Designing an antibody Fv against a DUF2325 domain-containing protein

An arginine on a strand marks this site on the DUF2325 domain-containing protein. It shares the site with a helical patch of leucine and isoleucine and a second helical stretch bearing an aspartate. Every structure and outcome described here is a computed prediction, with no affinity measurement behind it.

Target sequence: MSVVIIGGNDRMISEYKQICKEYQCKAKVFTQMPGNLKGQIGNPDLLVLFTSTVSHKMINSALKEASKKNLSIARCHSASSTALKSILSDHFIVS

Starting antibody: VH: QVQLQESGPGLVAPSQSLSITCTVSGFSLRRSEINWVRQPPGKGLEWLGMITPSGRTYYNSALKSRLSISKDNSKSQVFLKMNSLHTDDTARYYCARMNVLSPNYWGQGTTVTVSS VL: DIVLTQSPASLSASVGETVTITCRASGNIYGDLAWYQQKQGKSPQLLVYYASILEDGVPSRFSGSGSGTQYSLKINSLQPDDFGSYYCQHDSTPPYTFGGGTKLEIK

Modelled complex:
């Protein structure tokens, strides 16, 4: 399973990836605006959007791209490890 | 083409249980969140609960003790059960699927009347 | 639970007028707000999600705005097809409650 995370804390990238690994997910994390957001999103099994740390323009672009590609998306204002675990629990089963 | 269709009992006696089946097509139920919403005659929309892709459930706080939502991914079906019915539970019951963040594919709904 | 208070509960307006419907949340919902239109005897139809993004096929005379606890739906230049009921709903954290609704009637 693949997960793309947009937003969050730069210092938490390793923790985000480790949490995703517990759900048997490979994570790609963009905590800052990438030069090519549309191409960088790809076709993950889940797009996670931490809205407190990203611009409104980036949020709208990600949501529109997710709708176009019919992607599963979750958004949350909090970018904590608890918030990520809750999102992953709604979408994947811990093995 | 995305479709959802509710099938329920129509008329149910007070104190009995309600069971409604939402049959879906045109998308993967396994990867989808399905919400249940009801509308009493002449009144507004009331969110009842949802089932997540992983099978976790969330419920309307006032109705939580009487509600159960489940699904069978292989049959593309989601089930709503409500126990201990009152006449106030008379309503049109909808299932709905999210587009990105919000329900944009709704069933036509099924009317349930709770009456002696 | 977040409570959404919609106002007005009912509204009469003429074709060509501009109307605004408001939705106040009892706590911050961070833009996680949708607007629905429902015509008599029909299922609800999504108009706006994430406070301001129009669903595909929705006319541009509809617009959503707001942040925090205060949100609005504006309908410019009302058309005959715009009369019906309107609901807000948040999807910040479950339960995903609805506002009480606004009935928009032709004057």
């Amino acid at each position: 399973m693949s997960v793309v995370i947009i937003g969050g804390n730069d210092r938490m990238i390793s923790e985000y990836k480790q949490i995703c690994k517990e759900y048997q997910c490979k994570a790609k994390v963009f905590t800052q605006m990438p030069g090519n957001l549309k191409g960088q999103i790809g076709n993950p099994d889940l797009l996670v959007l931490f809205t407190s740390t990203v611009s409104h323009k980036m949020i709208n672009s990600a949501l529109k791209e997710a709708s176009k590609k019919n992607l599963s998306i979750a958004r949350c204002h909090s970018a904590s490890s608890t918030a990520l675990k809750s999102i992953l629990s709604d979408h994947f089963i811990v093995s | 083409q995305v479709q959802l269709q509710e099938s329920g009992p129509g008329l149910v006696a007070p104190s009995q249980s309600l069971s409604i089946t939402c049959t879906v097509s045109g998308f993967s139920l396994r990867r989808s969140e399905i919400n249940w919403v009801r509308q009493p005659p002449g009144k507004g929309l009331e969110w009842l609960g949802m089932i997540t892709p992983s099978g976790r459930t969330y419920y309307n706080s006032a109705l939580k003790s009487r509600l159960s939502i489940s699904k069978d991914n292989s049959k593309s079906q989601v089930f709503l059960k409500m126990n201990s019915l009152h006449t106030d539970d008379t309503a049109r019951y909808y299932c709905a699927r999210m587009n990105v963040l919000s329900p944009n594919y709704w069933g036509q709904g099924t009317t349930v009347t709770v009456s002696s | 639970d977040i409570v959404l208070t919609q106002s007005p509960a009912s509204l009469s307006a003429s074709v060509g007028e501009t109307v605004t419907i408001t939705c106040r949340a009892s706590g911050n919902i961070y833009g996680d707000l949708a607007w629905y239109q429902q015509k008599q005897g029909k299922s609800p139809q999504l108009l706006v999600y994430y406070a301001s993004i129009l669903e595909d096929g929705v006319p541009s005379r509809f617009s959503g705005s707001g942040s925090g606890t205060q949100y609005s739906l504006k309908i410019n230049s009302l058309q005959p097809d715009d009369f019906g009921s309107y609901y807000c709903q948040h999807d910040s954290t479950p339960p995903y409650t609805f506002g009480g609704g606004t009935k928009l009637e032709i004057k």

Residues are numbered sequentially along each chain, not by an antibody scheme. At the start, that arginine, target Arg75, forms salt bridges with light-chain Asp32 and Asp91. The heavy-chain CDR-H2 loop surrounds target Asp90, while heavy-chain Leu101 and light-chain Tyr50 and Ile53 cover target Leu63. This antibody is the current lead until a variant improves on it.

Variant 1. Problem: What does heavy-chain Arg56Leu + light-chain Tyr30Glu + Asp32Tyr do? Solution: Predicted affinity falls sharply. In the current lead, heavy-chain Arg56 pairs with target Asp90, while in CDR-L1 Asp32 pairs with target Arg75 and Tyr30 rests on target His77. The variant cannot be placed reliably, so blaming the removal of two charge pairs is an inference.

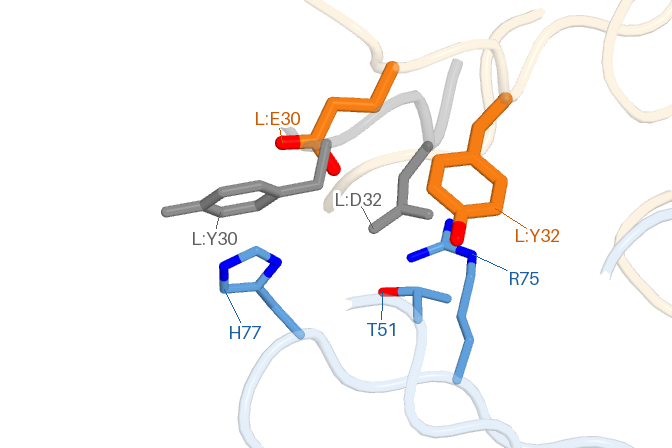
Light-chain Asp32Tyr + Tyr30Glu, with old side chains gray, new ones orange, and target Thr51, Arg75 and His77 blue. Here and below, any dashes link polar atoms that lie close in one sampled model; the text follows the consensus of the predictions, so the two can differ.

Variant 2. Problem: How does heavy-chain Pro53His + Arg97Gln + Leu101Met fare? Solution: It is far less likely to bind, by the model. In the current lead, CDR-H2 Pro53 lies against target His91; in CDR-H3, Arg97 grazes target Asn70 and Leu101 meets target Leu63 and Arg75. Losing proline's rigid ring may unsettle CDR-H2, but no dependable structure emerges to show it.

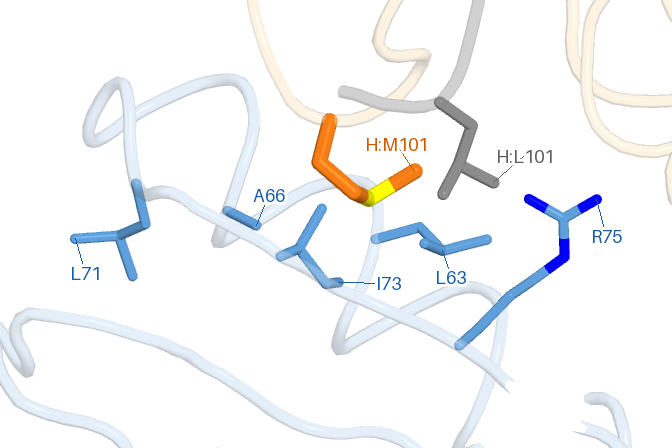
Heavy-chain Leu101Met, overlaid on the earlier design's pose, near target Leu63, Ile73 and Arg75.

Variant 3. Problem: What follows from light-chain Gly31Arg + Tyr50Arg + Ser52Gln? Solution: The set is predicted to be harmless, and the current lead stays. CDR-L1 Arg31 gains a hydrogen bond to target His56. In CDR-L2, Gln52 only brushes the target, and Arg50 keeps target Leu63 but loses Ile59 and puts positive charge near target Arg75. Gain and cost may cancel.

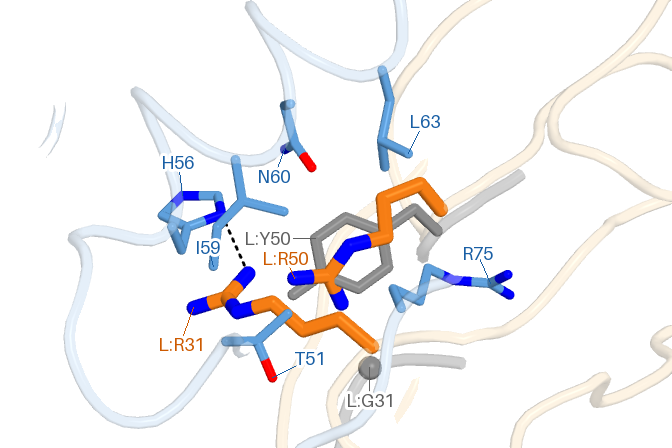
Light-chain Tyr50Arg + Gly31Arg with target His56, Ile59, Leu63 and Arg75.

Variant 4. Problem: What about heavy-chain Glu33Ile + light-chain Asp91Gly + Ser92Tyr? Solution: Predicted affinity rises, and this becomes the current lead. CDR-L3 position 91 trades its salt bridge with target Arg75 for a backbone hydrogen bond, and the backbone of heavy-chain Leu101 adds another. Heavy-chain Arg56 also gains a bond to the backbone of target Ser86. CDR-H1 Ile33 and CDR-L3 Tyr92 merely graze the target. Glycine may make room for the target's arginine, though no mutation is isolated.

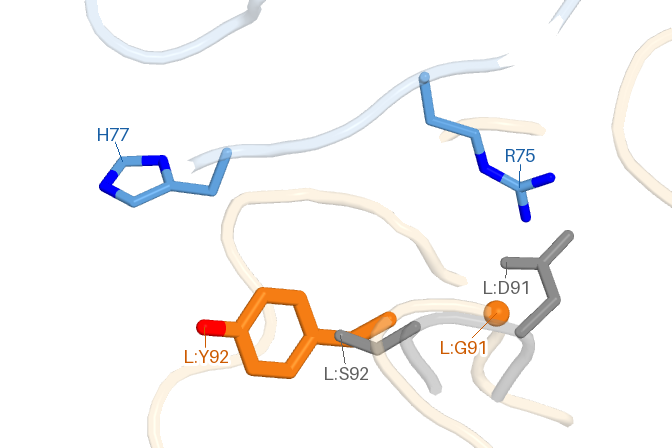
Light-chain Asp91Gly + Ser92Tyr beside target Arg75 and His77.

Variant 5. Problem: What happens with heavy-chain Ile33His + Thr52Lys + Leu101Glu? Solution: Predicted affinity is lower. Heavy-chain His33 gains a hydrogen bond to target His91, and CDR-H2 Lys52 replaces a bond to the backbone of target Asp90 with a salt bridge. Heavy-chain Glu101, however, loses leucine's hold on target Leu63 and Arg75. The new polar contacts apparently fail to repay what is lost.

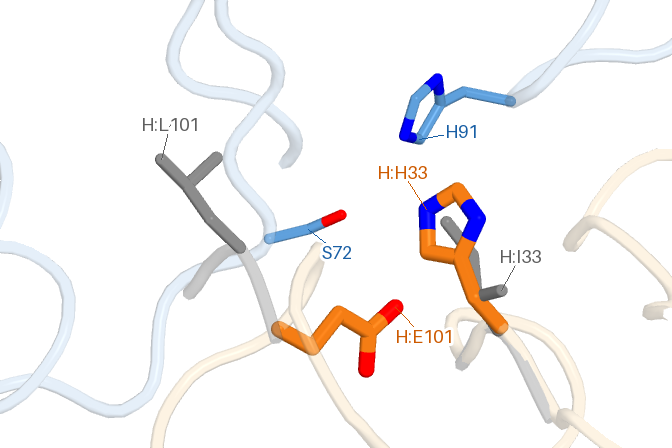
Heavy-chain Leu101Glu + Ile33His with target Ser72 and His91, the old binder overlaid on the new pose.

Variant 6. Problem: Where does heavy-chain Ile33Glu + Met98Ile + light-chain Gly91Asp take the design? Solution: The combination is predicted to be harmful. Light-chain Asp91 regains its salt bridge, but the bonds from heavy-chain Leu101 to target Arg75 and heavy-chain Arg56 to target Ser86 disappear. Heavy-chain positions 33 and 98 lose only faint contacts. Undoing much of variant 4 is the likely cost.

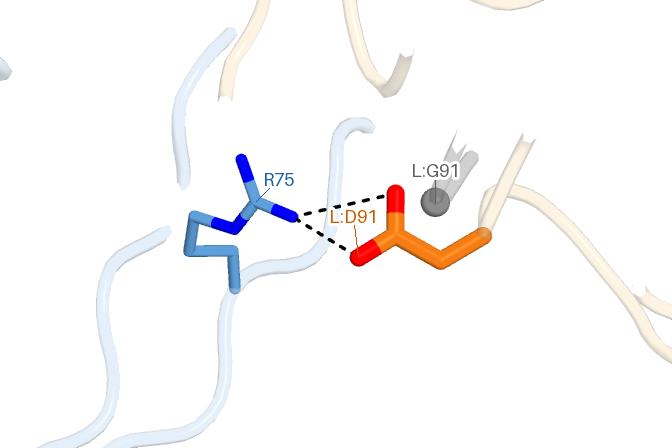
Light-chain Gly91Asp beside target Arg75.

Variant 7. Problem: How does heavy-chain Ser54Trp + Arg56His + Asn99Leu compare? Solution: Predicted affinity falls steeply. In the current lead, CDR-H2 Ser54 and Arg56 grip target Ser89 and Asp90, while CDR-H3 Asn99 hardly reaches the target. The variant's placement is uncertain, but tryptophan may crowd this snug loop, and a mostly neutral histidine would be a poor partner for aspartate.

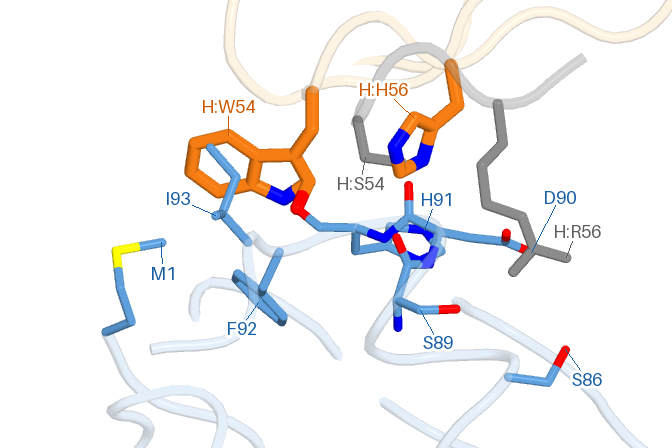
Heavy-chain Ser54Trp + Arg56His near target Ser86, Ser89, Asp90 and His91.

Variant 8. Problem: What comes of heavy-chain Pro53Ile + Arg97Leu + light-chain Tyr49Phe + Gly91Ser? Solution: By the model, binding is much less likely. Heavy-chain Ile53 still meets target His91, but heavy-chain Leu97 loses arginine's hydrogen bond to target Asn70. Target Arg75 loses its bonds to the backbones of light-chain position 91 and heavy-chain Leu101. These losses plausibly matter, whereas light-chain framework position 49 makes little contact either way.

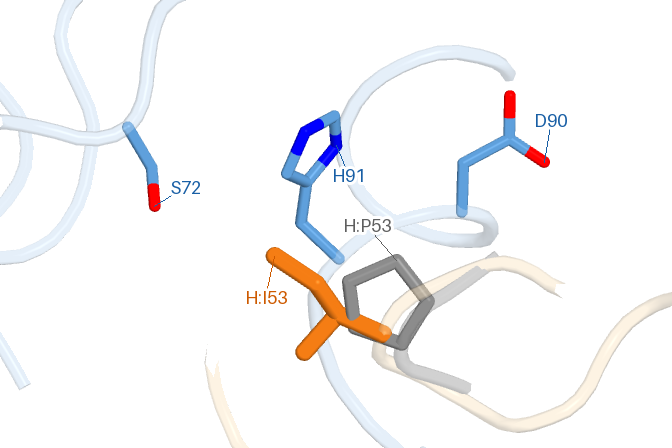
Heavy-chain Pro53Ile with target Ser72, Asp90 and His91.

Variant 9. Problem: What is the effect of heavy-chain Asn99His + light-chain Gly31Tyr + Ser52Asp? Solution: The set is predicted to be helpful and joins the current lead. CDR-L1 Tyr31 rests against target His56, where glycine offered nothing. CDR-L2 Asp52 turns serine's glancing contacts into hydrogen bonds with target His56 and Asn60. Heavy-chain position 99 stays peripheral, so the gain probably comes from fuller coverage of this helix.

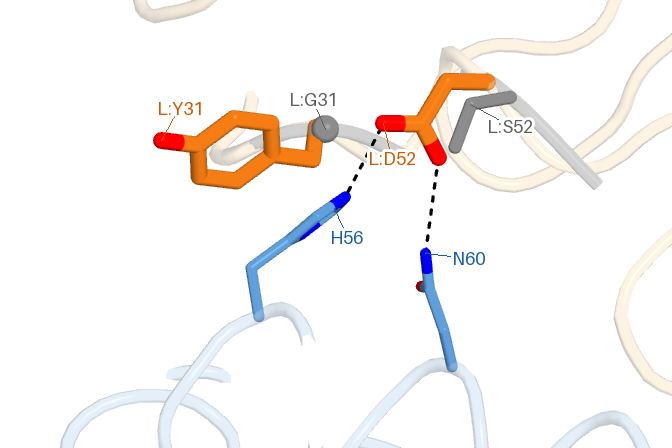
Light-chain Ser52Asp + Gly31Tyr beside target His56 and Asn60.

Variant 10. Problem: How does heavy-chain Arg31Asn + Pro53Thr + light-chain Tyr49Asp turn out? Solution: Predicted affinity is far lower. Heavy-chain Thr53 exchanges proline's packing for hydrogen bonds to the backbone of target Asp90 and His91. The other mutations shed only marginal contacts. These changes do not explain so large a drop; altered loop shape or support is one possibility.

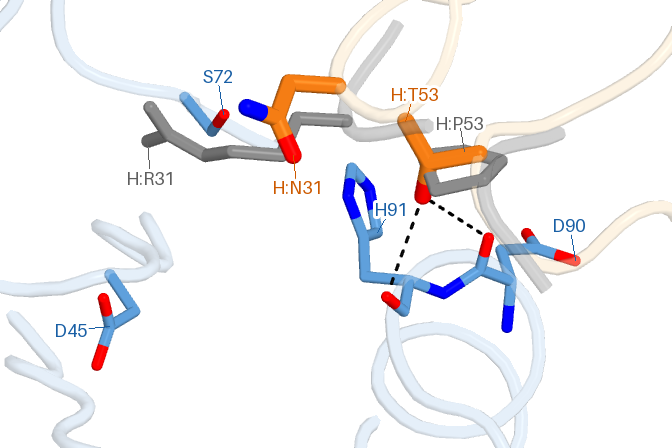
Heavy-chain Pro53Thr + Arg31Asn with target Asp45, Ser72, Asp90 and His91.

Variant 11. Problem: What does heavy-chain Arg56Phe + light-chain Tyr31Gly + Tyr50Leu bring? Solution: It is predicted to be very harmful. Phenylalanine cannot form the salt bridge to target Asp90, and the light chain gives up two rings that covered target His56, Ile59 and Leu63. Weakening both helical patches is a reasonable guess, since the modelled complex is unreliable.

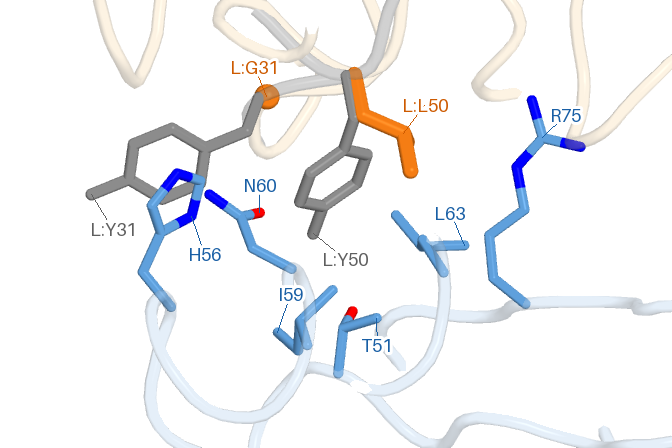
Light-chain Tyr50Leu + Tyr31Gly, overlaid on the earlier design's pose, near target His56, Ile59 and Leu63.

Variant 12. Problem: What results from light-chain Asp32Gln + Tyr49Leu + Tyr50Glu? Solution: Predicted affinity falls a long way. Light-chain Gln32 hydrogen-bonds to target Arg75 in place of a salt bridge, while light-chain Glu50 forms a new bridge to it but leaves target Ile59. Both antibody backbone bonds to that arginine vanish, suggesting that the arrangement of its partners matters beyond their charge.

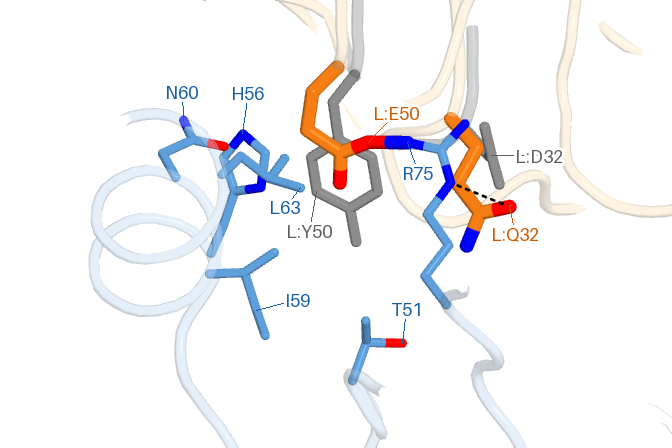
Light-chain Tyr50Glu + Asp32Gln with target His56, Ile59, Leu63 and Arg75.

Variant 13. Problem: How does heavy-chain Met98Ile + light-chain Ile53Val + Pro94Tyr perform? Solution: Predicted affinity holds about level, and the mutations are not kept. CDR-L2 Val53 stays on target Asn60 and Lys64 but no longer reaches Leu63. CDR-L3 Tyr94 skims target Asp90, and CDR-H3 Ile98 makes no lasting contact. The backbone bond from heavy-chain Leu101 to target Arg75 is lost, so it seems dispensable here.

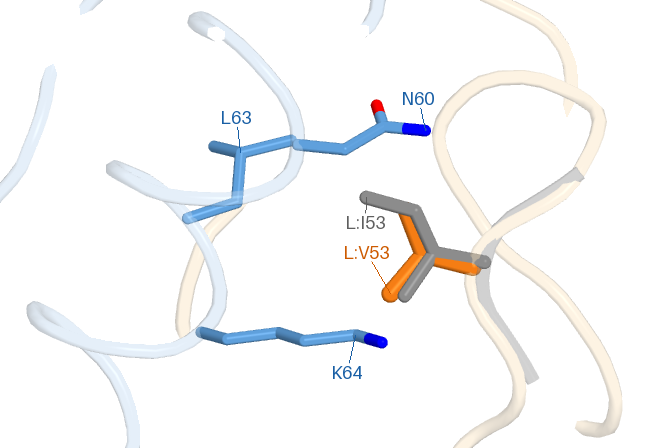
Light-chain Ile53Val beside target Asn60, Leu63 and Lys64.

Variant 14. Problem: What about heavy-chain Arg30Thr + Arg31Lys + Leu101Thr + light-chain Gly91Asp? Solution: The model finds it about as likely to bind, so the current lead stands. Heavy-chain Thr101 preserves the packing against target Leu63 and Arg75, and the CDR-H1 mutations lie at the fringe. Target Arg75 trades both backbone bonds for a salt bridge with light-chain Asp91. A new bond from heavy-chain His99 to target Ser67 may help balance the exchange.

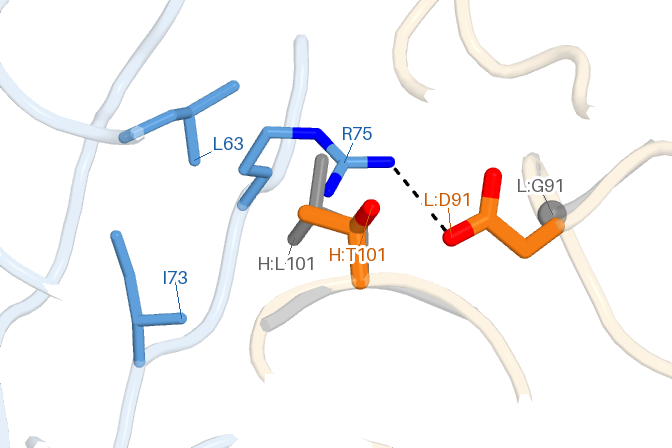
Heavy-chain Leu101Thr + light-chain Gly91Asp with target Leu63, Ile73 and Arg75.

Variant 15. Problem: What happens with heavy-chain Ser54Ala + Met98Ile + Asn104Ala + light-chain Pro94Tyr? Solution: Predicted affinity is higher, making this the current lead. CDR-H2 Ala54 loses serine's side-chain hydrogen bonds but keeps the backbone bond to target Asp90 and adds packing against target His91 and Phe92. The other three positions make little or no contact. Heavy-chain Met98Ile and light-chain Pro94Tyr also appear in the neutral variant 13, which points toward Ser54Ala, although an indirect effect of CDR-H3 Asn104Ala remains possible.

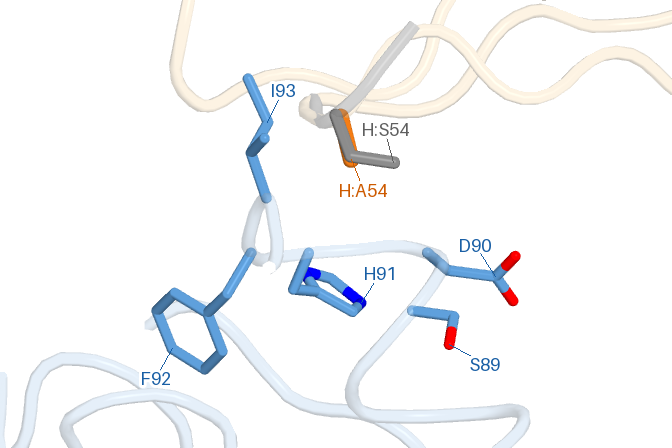
Heavy-chain Ser54Ala with target Ser89, Asp90, His91 and Phe92.

Variant 15 is the best design overall, with far higher predicted affinity than the start. It combines the mutations of variants 4, 9 and 15.

Final antibody: VH: QVQLQESGPGLVAPSQSLSITCTVSGFSLRRSIINWVRQPPGKGLEWLGMITPAGRTYYNSALKSRLSISKDNSKSQVFLKMNSLHTDDTARYYCARIHVLSPAYWGQGTTVTVSS VL: DIVLTQSPASLSASVGETVTITCRASGNIYYDLAWYQQKQGKSPQLLVYYADILEDGVPSRFSGSGSGTQYSLKINSLQPDDFGSYYCQHGYTYPYTFGGGTKLEIK

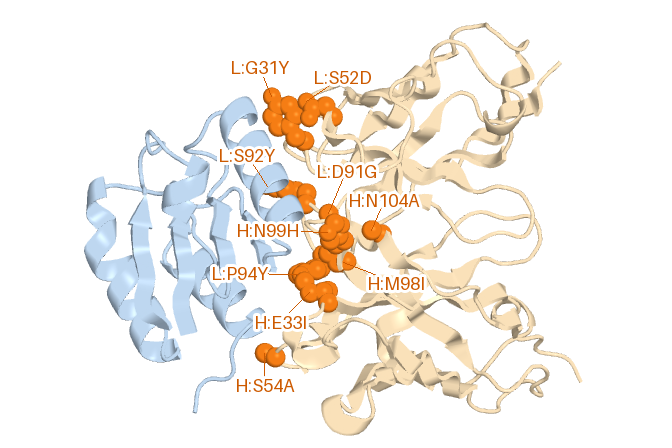
The whole final complex, with the target pale blue, the antibody pale orange and side chains that differ from the start as orange spheres.

The predictions favor a binder that holds three patches, though grouped mutations leave each position's role an inference. Around target Asp90 and His91, they favor heavy-chain Arg56 for charge, Thr52 and Tyr58 for hydrogen bonds, rigid Pro53 and a small residue at 54. At target Arg75, they favor acidic light-chain Asp32, glycine at light-chain 91 (aspartate is tolerated in one setting), and an uncharged packing residue, leucine or threonine, at heavy-chain 101. Along target His56 to Leu63, they favor light-chain tyrosines at 31 and 50, a hydrogen-bonding Asp52 and a branched hydrophobic residue at 53.

The predictions disfavor bulk at heavy-chain 54 and acids in place of heavy-chain Leu101 or light-chain Tyr50, despite the target's nearby arginine. They also favor leaving heavy-chain Pro53, Arg56 and Arg97 and light-chain Asp32 and Tyr49 alone, since every variant that replaces one of them has far lower predicted affinity.